Side-chain replacements in a nanobody against a bacterial HxlR-type protein

The starting design is a 124-residue nanobody (VHH) with no reliably predicted position on its target, a bacterial HTH hxlR-type domain-containing protein.

Target sequence: MTRGDLLDPACPTRRLLDRIGTKWVSMIVKLLAESAGELRFAELRRAARGISQKMLAQTLHGLERDGLVARRVEPSVPPAVHYSLTELGRSLVAPLNVVREWAEANMAAIDSARTHYDQR

Starting nanobody: QVQLVESGGGLVQAGGSLRLSCAASGRTFSIEIMGWFRRAPGKEREFVATIRWRKGTTFYTDSVKGRFTISRDHAKNTVSLQMNSLRPEDTAVYYCAAQDEDNEDLDEALFQYWGQGTRVTVSA

Modelled complex:
């Protein structure tokens, strides 16, 4: 069994980081964490401006598969599907917030560096 | 990339029947769900019926169950709504709608393609 040695190519943590390291995961986890309750697919799509229905579905599926998001089907007419964070998913909120806050605080410096690089 | 055109609306007396049809054209291979919504005068648009294109599974709003039947024709890329035992409260503009994801949530906001609507008037 491979421990969490990130420098080991066989480490499963590498694949987990790939799955959760997207902007869409960060946005969806933030939206679910800030909600007082569950959110529907359409609510998530509207709030995560710019995400396609396909990308949102794929992101939610991956989060559900990893046990980070719970999916509940309400048997109304028409059917409604509700998403929320699991306990494990809530534990991901703080790490993701730290990365997001760093990115937001440093975006001007990063943009400046990129502009300088592209002018070489 | 998908165009939807409704037909079959009109004026009918209470207790009568109408059959609505919706023809899809363009990139129709991507369609996963088709259905009907309606807007009565002074009301919000509401769900009427859907059919899953591949599986044929249907859902109906309670007020139309047993009276309306949704069906699909793969060869013609059409969906139809047979409306029987019509009541004055069925008076509305009926819209054909489609989406290209097989969502279990049927919120109207998830439907990407919409027809222009066909008016159904049911007189007492």
């Amino acid at each position: 069994m491979t421990r969490g040695d990130l420098l080991d190519p066989a480490c499963p943590t590498r694949r987990l980081l790939d799955r959760i390291g997207t902007k869409w995961v960060s946005m969806i986890v933030k939206l679910l964490a800030e909600s007082a309750g569950e959110l529907r697919f359409a609510e998530l799509r509207r709030a995560a401006r710019g995400i396609s229905q396909k990308m949102l579905a794929q992101t939610l599926h991956g989060l559900e598969r990893d046990g980070l998001v719970a999916r509940r089907v309400e048997p109304s007419v028409p059917p409604a599907v509700h998403y929320s964070l699991t306990e494990l998913g809530r534990s991901l909120v703080a790490p993701l917030n730290v990365v997001r806050e760093w990115a937001e605080a440093n975006m001007a410096a990063i943009d400046s560096a990129r502009t300088h690089y592209d002018q070489r | 990339q998908v165009q939807l055109v409704e037909s079959g609306g009109g004026l009918v007396q209470a207790g009568g029947s109408l059959r609505l049809s919706c023809a899809a054209s363009g990139r129709t291979f991507s369609i996963e769900i088709m259905g009907w919504f309606r807007r009565a005068p002074g009301k919000e648009r509401e769900f009427v019926a859907t059919i899953r294109w591949r599986k044929g599974t249907t859902f109906y709003t309670d007020s139309v169950k047993g009276r309306f039947t949704i069906s699909r024709d793969h060869a013609k890329n059409t969906v139809s709504l047979q409306m029987n035992s019509l009541r004055p409260e069925d008076t509305a503009v009926y819209y054909c709608a489609a989406q290209d994801e097989d969502n279990e949530d049927l919120d109207e906001a998830l439907f990407q393609y919409w027809g222009q609507g066909t008016r159904v008037t049911v007189s007492a």

All structures and outcomes here come from computational prediction, and none has been checked by experiment. Residues are numbered sequentially along each chain, without an antibody numbering scheme. Each candidate is made from the best design so far, called the working design, and is compared with it.

The first candidate changes Asp105 to Leu in CDR3, the nanobody's third binding loop, where the aspartate has no assignable partners yet. Predicted affinity is lower. The nanobody's placement remains uncertain, so contacts cannot explain the cost of trading a charge for a hydrophobic side chain.

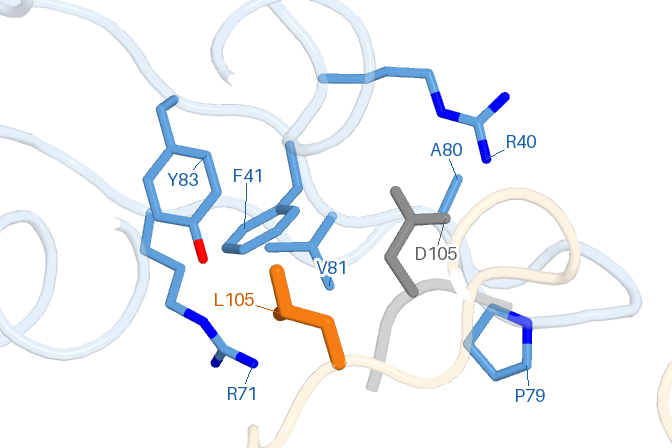
Asp105 to Leu, with the old side chain in gray, the new one in orange and target residues, including Arg40, Ala80 and Val81, in blue. In every panel, a dashed line is a polar contact in that particular model; a bond that most other predictions lack is treated as absent in the text.

Also in CDR3, Asn103 to Pro replaces another residue whose contacts are unknown. The score is essentially unchanged, and the replacement is not kept. The proline is modelled against the target's Phe41, with a backbone hydrogen bond to its Arg71, but these contacts bring no clear advantage.

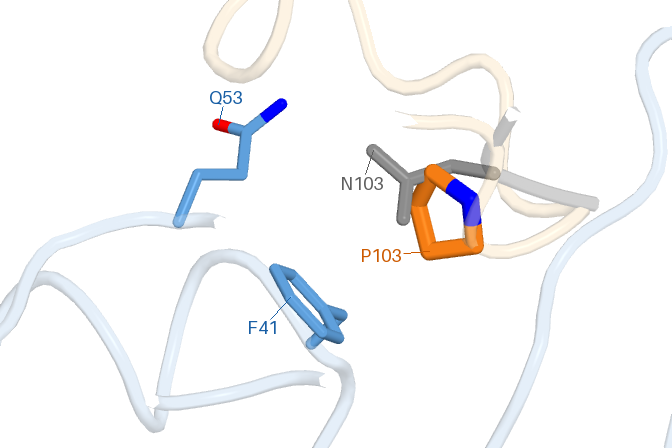
Asn103 to Pro, with target residues Phe41 and Gln53.

Asp105 to Tyr puts an aromatic ring in place of the aspartate, which is still unplaced. This candidate is predicted to bind worse. It has no dependable binding position either, leaving the cause open.

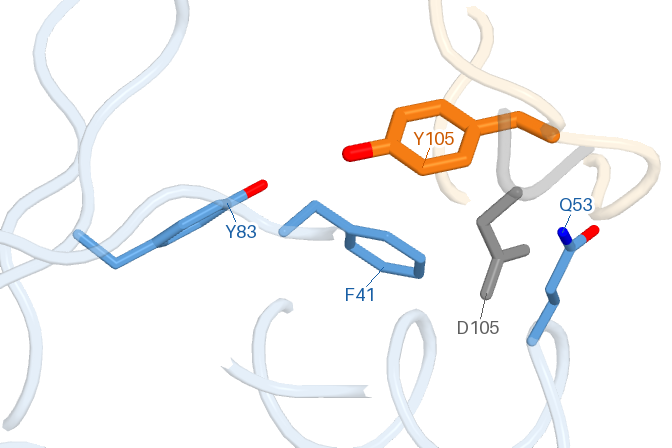
Asp105 to Tyr, with the old binder laid onto the new pose beside target residues Phe41, Gln53 and Tyr83.

Glu101 to Val removes a different CDR3 charge, again one with no identifiable partner. The modelled interface improves greatly, and this becomes the working design. Val101 rests against Gln53 and Lys54 on a target helix. A compact hydrophobic group probably suits the carbon-rich stems of those residues and avoids the cost of stripping water from a carboxylate.

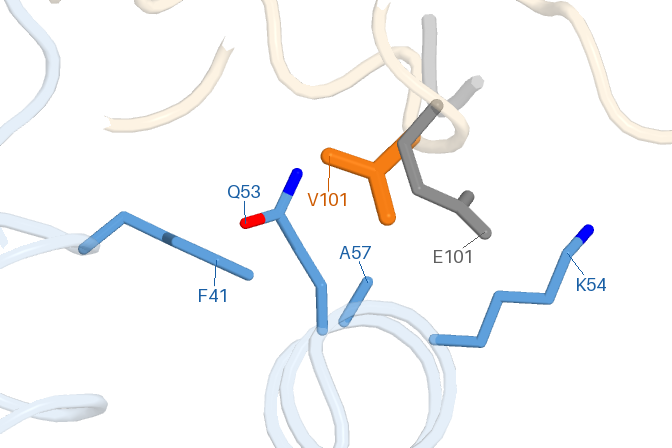
Glu101 to Val, with target residues Phe41, Gln53, Lys54 and Ala57.

In this working design, CDR3's Asp107 lies against Arg40 in a target loop. Changing Asp107 to Ser gives higher predicted affinity, and the replacement is carried forward. Ser107 hydrogen-bonds to Arg40, although packing is lost between the binder's Asn103 and target Phe41, and between the binder's Leu106 and target Pro78. The small hydroxyl may meet the arginine at a better angle than the carboxylate does.

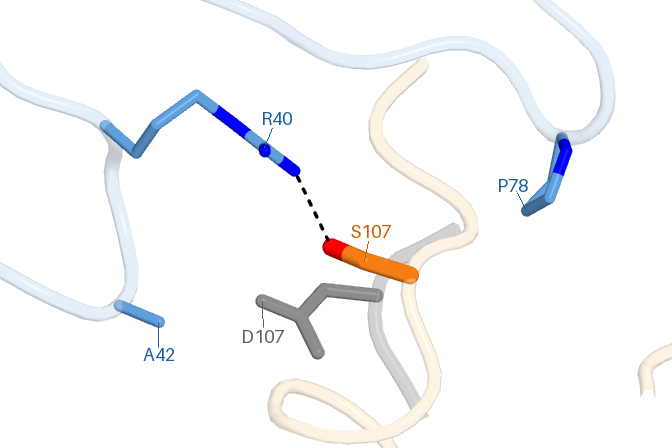
Asp107 to Ser, with target residues Arg40, Ala42 and Pro78.

Gln99 to Asn shortens an amide side chain near the start of CDR3 that only grazes the target's Gln53. The predicted effect is negative. Asn99 actually gains a hydrogen bond to Gln53, so the contacts do not account for the decline.

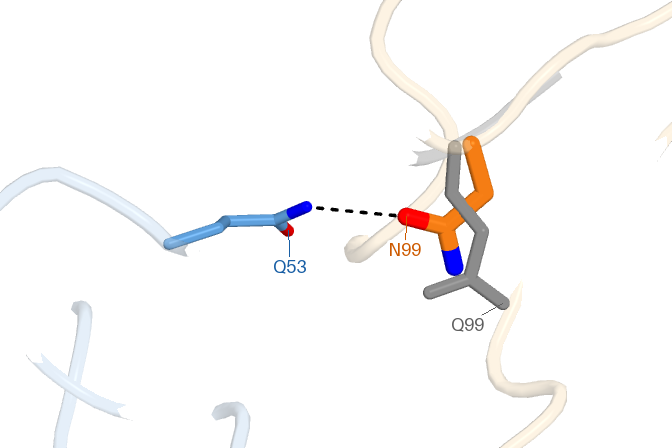
Gln99 to Asn, with target residue Gln53.

Asn103 to Ser trims a residue whose backbone hydrogen-bonds to Arg71 on a target strand. The candidate is inferior by the score. Serine keeps that bond, and any explanation, such as altered loop shape, lies beyond the visible contacts.

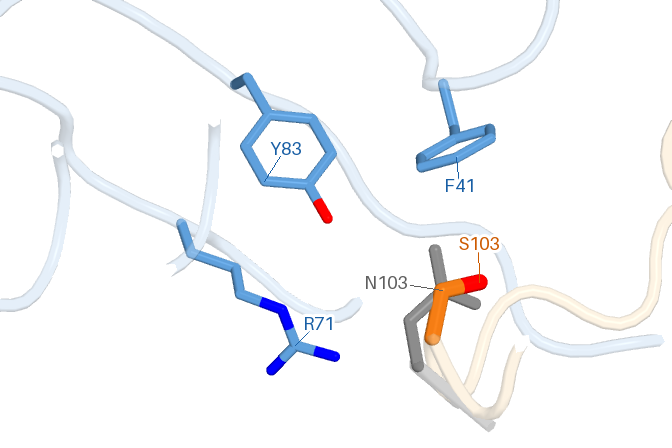
Asn103 to Ser, with target residues Phe41, Arg71 and Tyr83.

The neighbouring CDR3 residue, Glu104, forms a salt bridge with the target's Arg71. On changing Glu104 to Pro, the modelled interface deteriorates. Proline touches target Val81, but the salt bridge disappears, as do hydrogen bonds from the binder's Asp100 to target Gln53 and from its Asn103 backbone to Arg71. The missing charge is a likely cause, perhaps compounded by proline's restricted backbone.

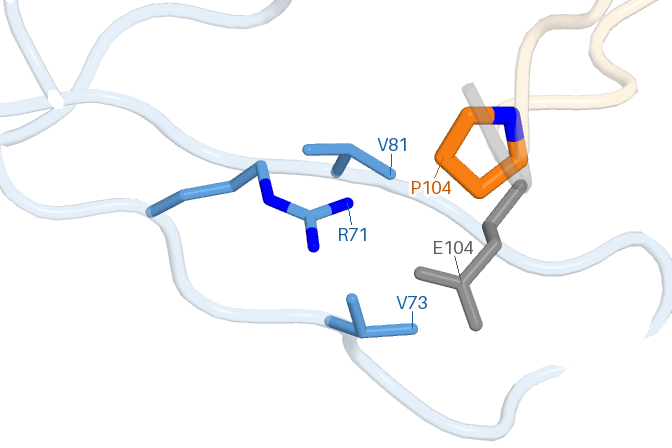
Glu104 to Pro, with target residues Arg71, Val73 and Val81.

Asp105 to Glu lengthens a residue that is now well connected to the target: it forms a salt bridge with Arg40, sits against Ala80 and Val81, and hydrogen-bonds to the Val81 backbone. Predicted affinity is lower. Glutamate preserves these interactions, and the binder's Asn103 regains target Phe41, but its Ser107 loses the bond to Arg40. The extra carbon may disturb the arrangement around that arginine despite the conserved charge.

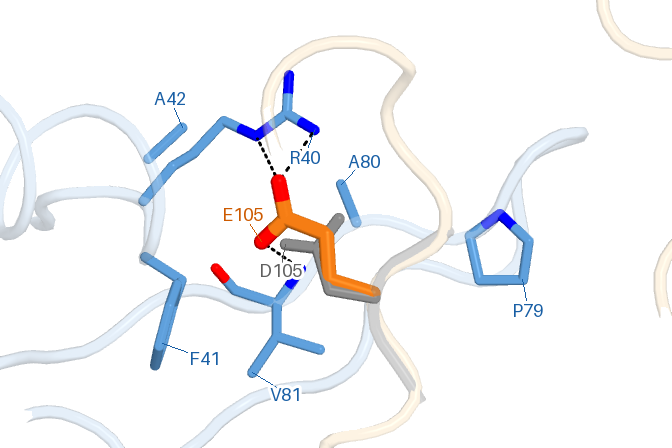
Asp105 to Glu, with target residues including Arg40, Ala80 and Val81.

Glu104 to Leu exchanges the salt-bridge partner of target Arg71 for a hydrophobic residue of similar size. The result is predicted to bind worse. Leucine merely brushes the target's Arg71, Val73, Pro79 and Val81. Together with the proline result, this suggests that charge pairing is what matters here.

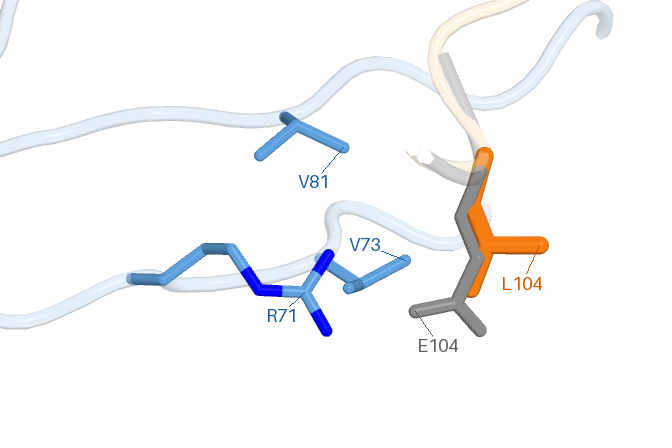
Glu104 to Leu, with target residues Arg71, Val73 and Val81.

Further along CDR3, Leu110 lies against the target's Phe41, Ala42 and Gln53, and its backbone hydrogen-bonds to Gln53. Changing Leu110 to Val yields a candidate that is superior by the score and becomes the working design. Valine retains only the Phe41 packing and the backbone bond, while the binder's Asp100 and Asn103 lose their hydrogen bonds to target Gln53 and Arg71. The contacts alone do not explain the gain, though a shorter, branched side chain might fit beside Phe41 with less strain.

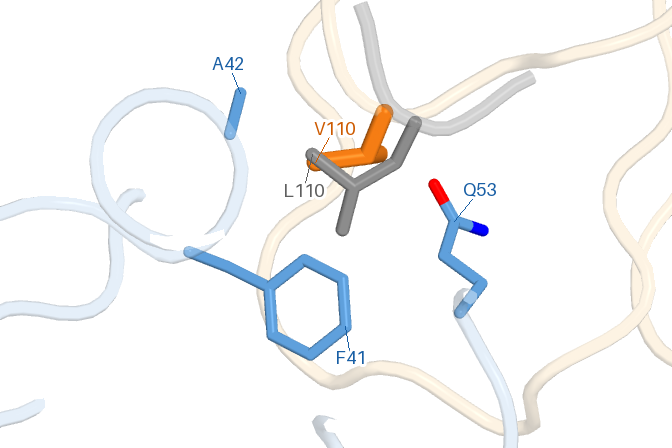
Leu110 to Val, with target residues Phe41, Ala42 and Gln53.

Asp100 to His alters a CDR3 residue now in only faint contact with the target's Gln53. The predicted effect is strongly negative. Histidine finds no consistent partner on the target. Losing so slight a contact seems insufficient as a cause, so the aspartate may help hold the loop in shape.

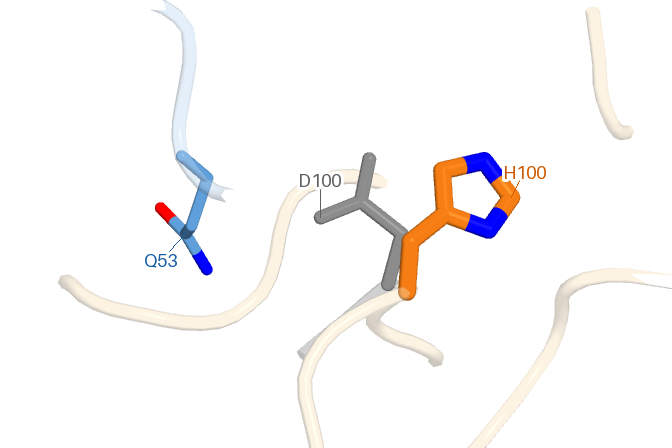
Asp100 to His, with target residue Gln53.

Near the end of CDR3, Gln112 both leans on and hydrogen-bonds to the target's Gln53. With Gln112 to Ser, predicted affinity is lower. Serine still makes the hydrogen bond, and the binder's Asp100 regains its own to Gln53, but the packing is gone. Glutamine's length probably contributes alongside its polar tip.

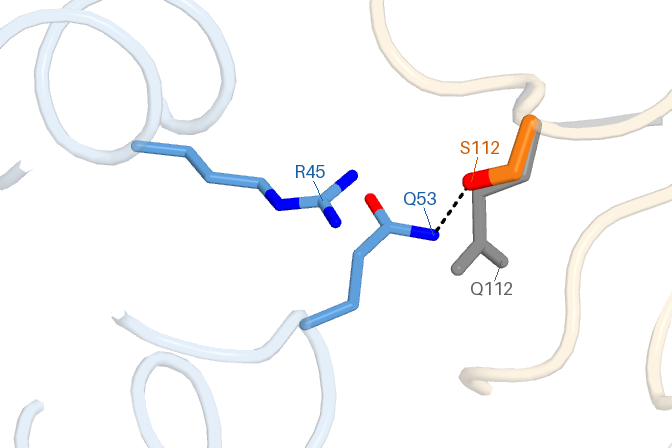
Gln112 to Ser, with target residues Arg45 and Gln53.

Leu106 to Thr changes a CDR3 residue that rests on Pro79 in a target loop and shares a backbone-to-backbone hydrogen bond with it. The modelled interface deteriorates sharply. The backbone bond survives and the binder's Asn103 bonds to target Arg71 again, but the packing on Pro79 is lost. Threonine is probably too short or too polar to cover the proline ring as leucine does.

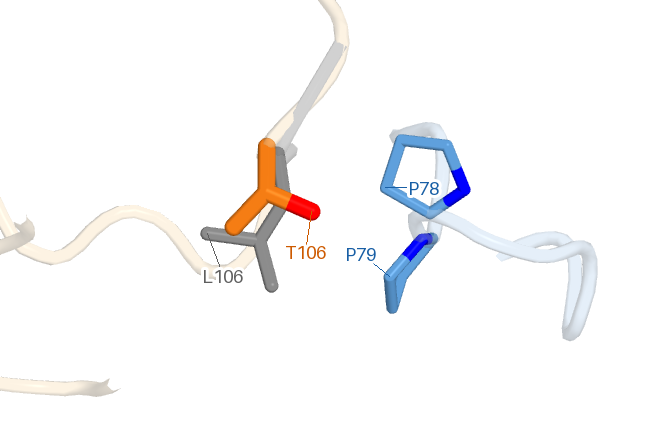
Leu106 to Thr, with target residues Pro78 and Pro79.

Ala109 to Pro stiffens CDR3 at a point that just skims the target's Ala42. This candidate is inferior by the score. Backbone hydrogen bonds appear from the binder's Pro109, Asp100 and Asn103 to the target's Arg45, Lys54 and Arg71, respectively. These gains leave the outcome unexplained, although proline could be straining the loop.

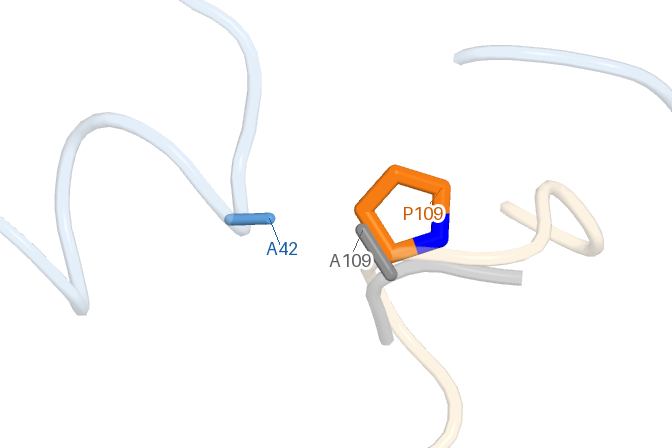
Ala109 to Pro, with target residue Ala42.

Leu106 to Glu puts a charge where leucine covers the target's Pro79 and bonds to its backbone. Predicted affinity is much lower. Glutamate keeps both interactions, the binder's Phe47 reaches target Val77, and its Asn103 and Ala109 backbones bond to target Arg71 and Arg45. Since threonine and glutamate both fare so poorly, the position probably needs hydrophobic character as well as contact.

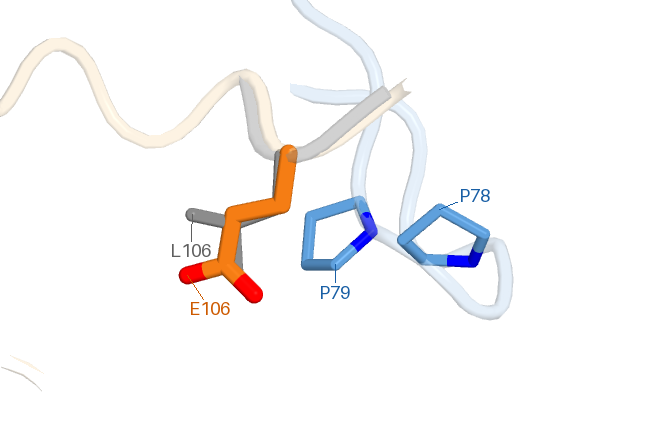
Leu106 to Glu, with target residues Pro78 and Pro79.

In CDR2, the second binding loop, Phe59 sits against the target's Val77 and Pro79. Changing Phe59 to Trp has a negative predicted effect. Tryptophan keeps Pro79 but loses Val77, while the binder's Asn103 recovers its backbone bond to target Arg71. The larger ring may be unable to settle against both loop residues at once.

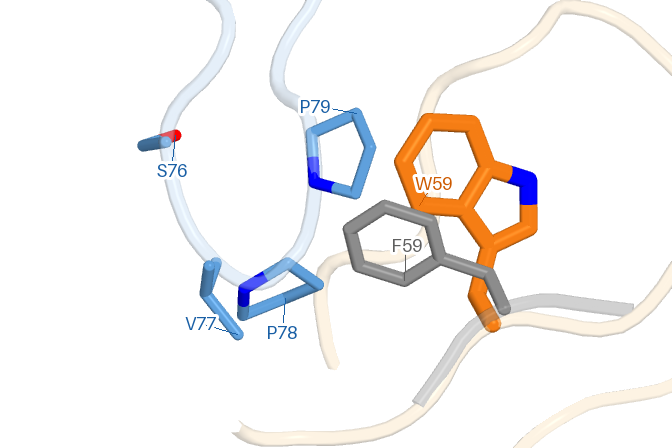
Phe59 to Trp, with target residues Ser76, Val77, Pro78 and Pro79.

Asn103 to Trp adds bulk where asparagine now makes only glancing contact with the target's Phe41. The candidate is predicted to bind far worse, and it can no longer be placed reliably. There may be too little room for so large a ring, though there are no dependable contacts to confirm this.

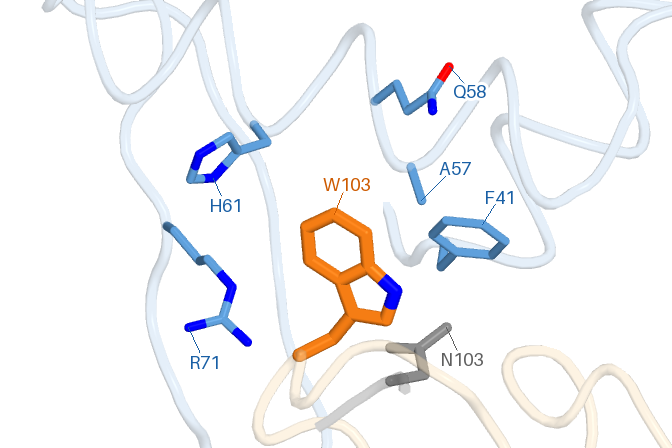
Asn103 to Trp, with target residues including Phe41, His61 and Arg71.

The best design overall carries Glu101 to Val, Asp107 to Ser and Leu110 to Val. It is far superior to the start by the score, and its interface is predicted with moderate confidence.

Final nanobody: QVQLVESGGGLVQAGGSLRLSCAASGRTFSIEIMGWFRRAPGKEREFVATIRWRKGTTFYTDSVKGRFTISRDHAKNTVSLQMNSLRPEDTAVYYCAAQDVDNEDLSEAVFQYWGQGTRVTVSA

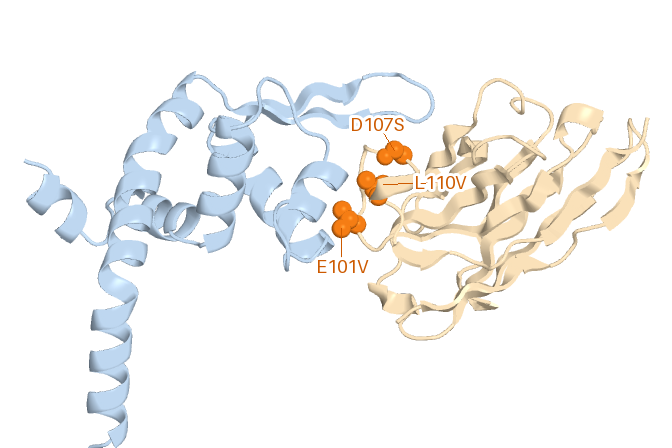
The whole final complex, with the target in pale blue, the binder in pale orange and the side chains that differ from the start as orange spheres.

Against this target, the predictions favor a CDR3 that combines hydrophobic packing with well-placed polar groups. They prefer compact valines at binder position 101, against the target helix bearing Gln53, Lys54 and Ala57, and at 110, against target Phe41. The target's arginines call for polar partners: Glu104 for Arg71, and the short Asp105 together with Ser107 for Arg40. The binder's Gln112 offers both packing and a hydrogen bond to target Gln53. The target loop from Val77 to Pro79 is best met by nonpolar side chains, here Leu106, Phe59 and the framework residue Phe47, which is itself never varied.

The predictions weigh most heavily against polar or charged residues at binder position 106, histidine at 100, tryptophan at 103 and glutamate at 101. They also disfavor removing the charge at 104, enlarging 59 or 105, shortening 99 or 112, and placing serine at 103 or proline at 109. Extra hydrogen bonds often accompany a poorer outcome, so the predictions favor matching each side chain's size and chemistry to its site over simply adding contacts.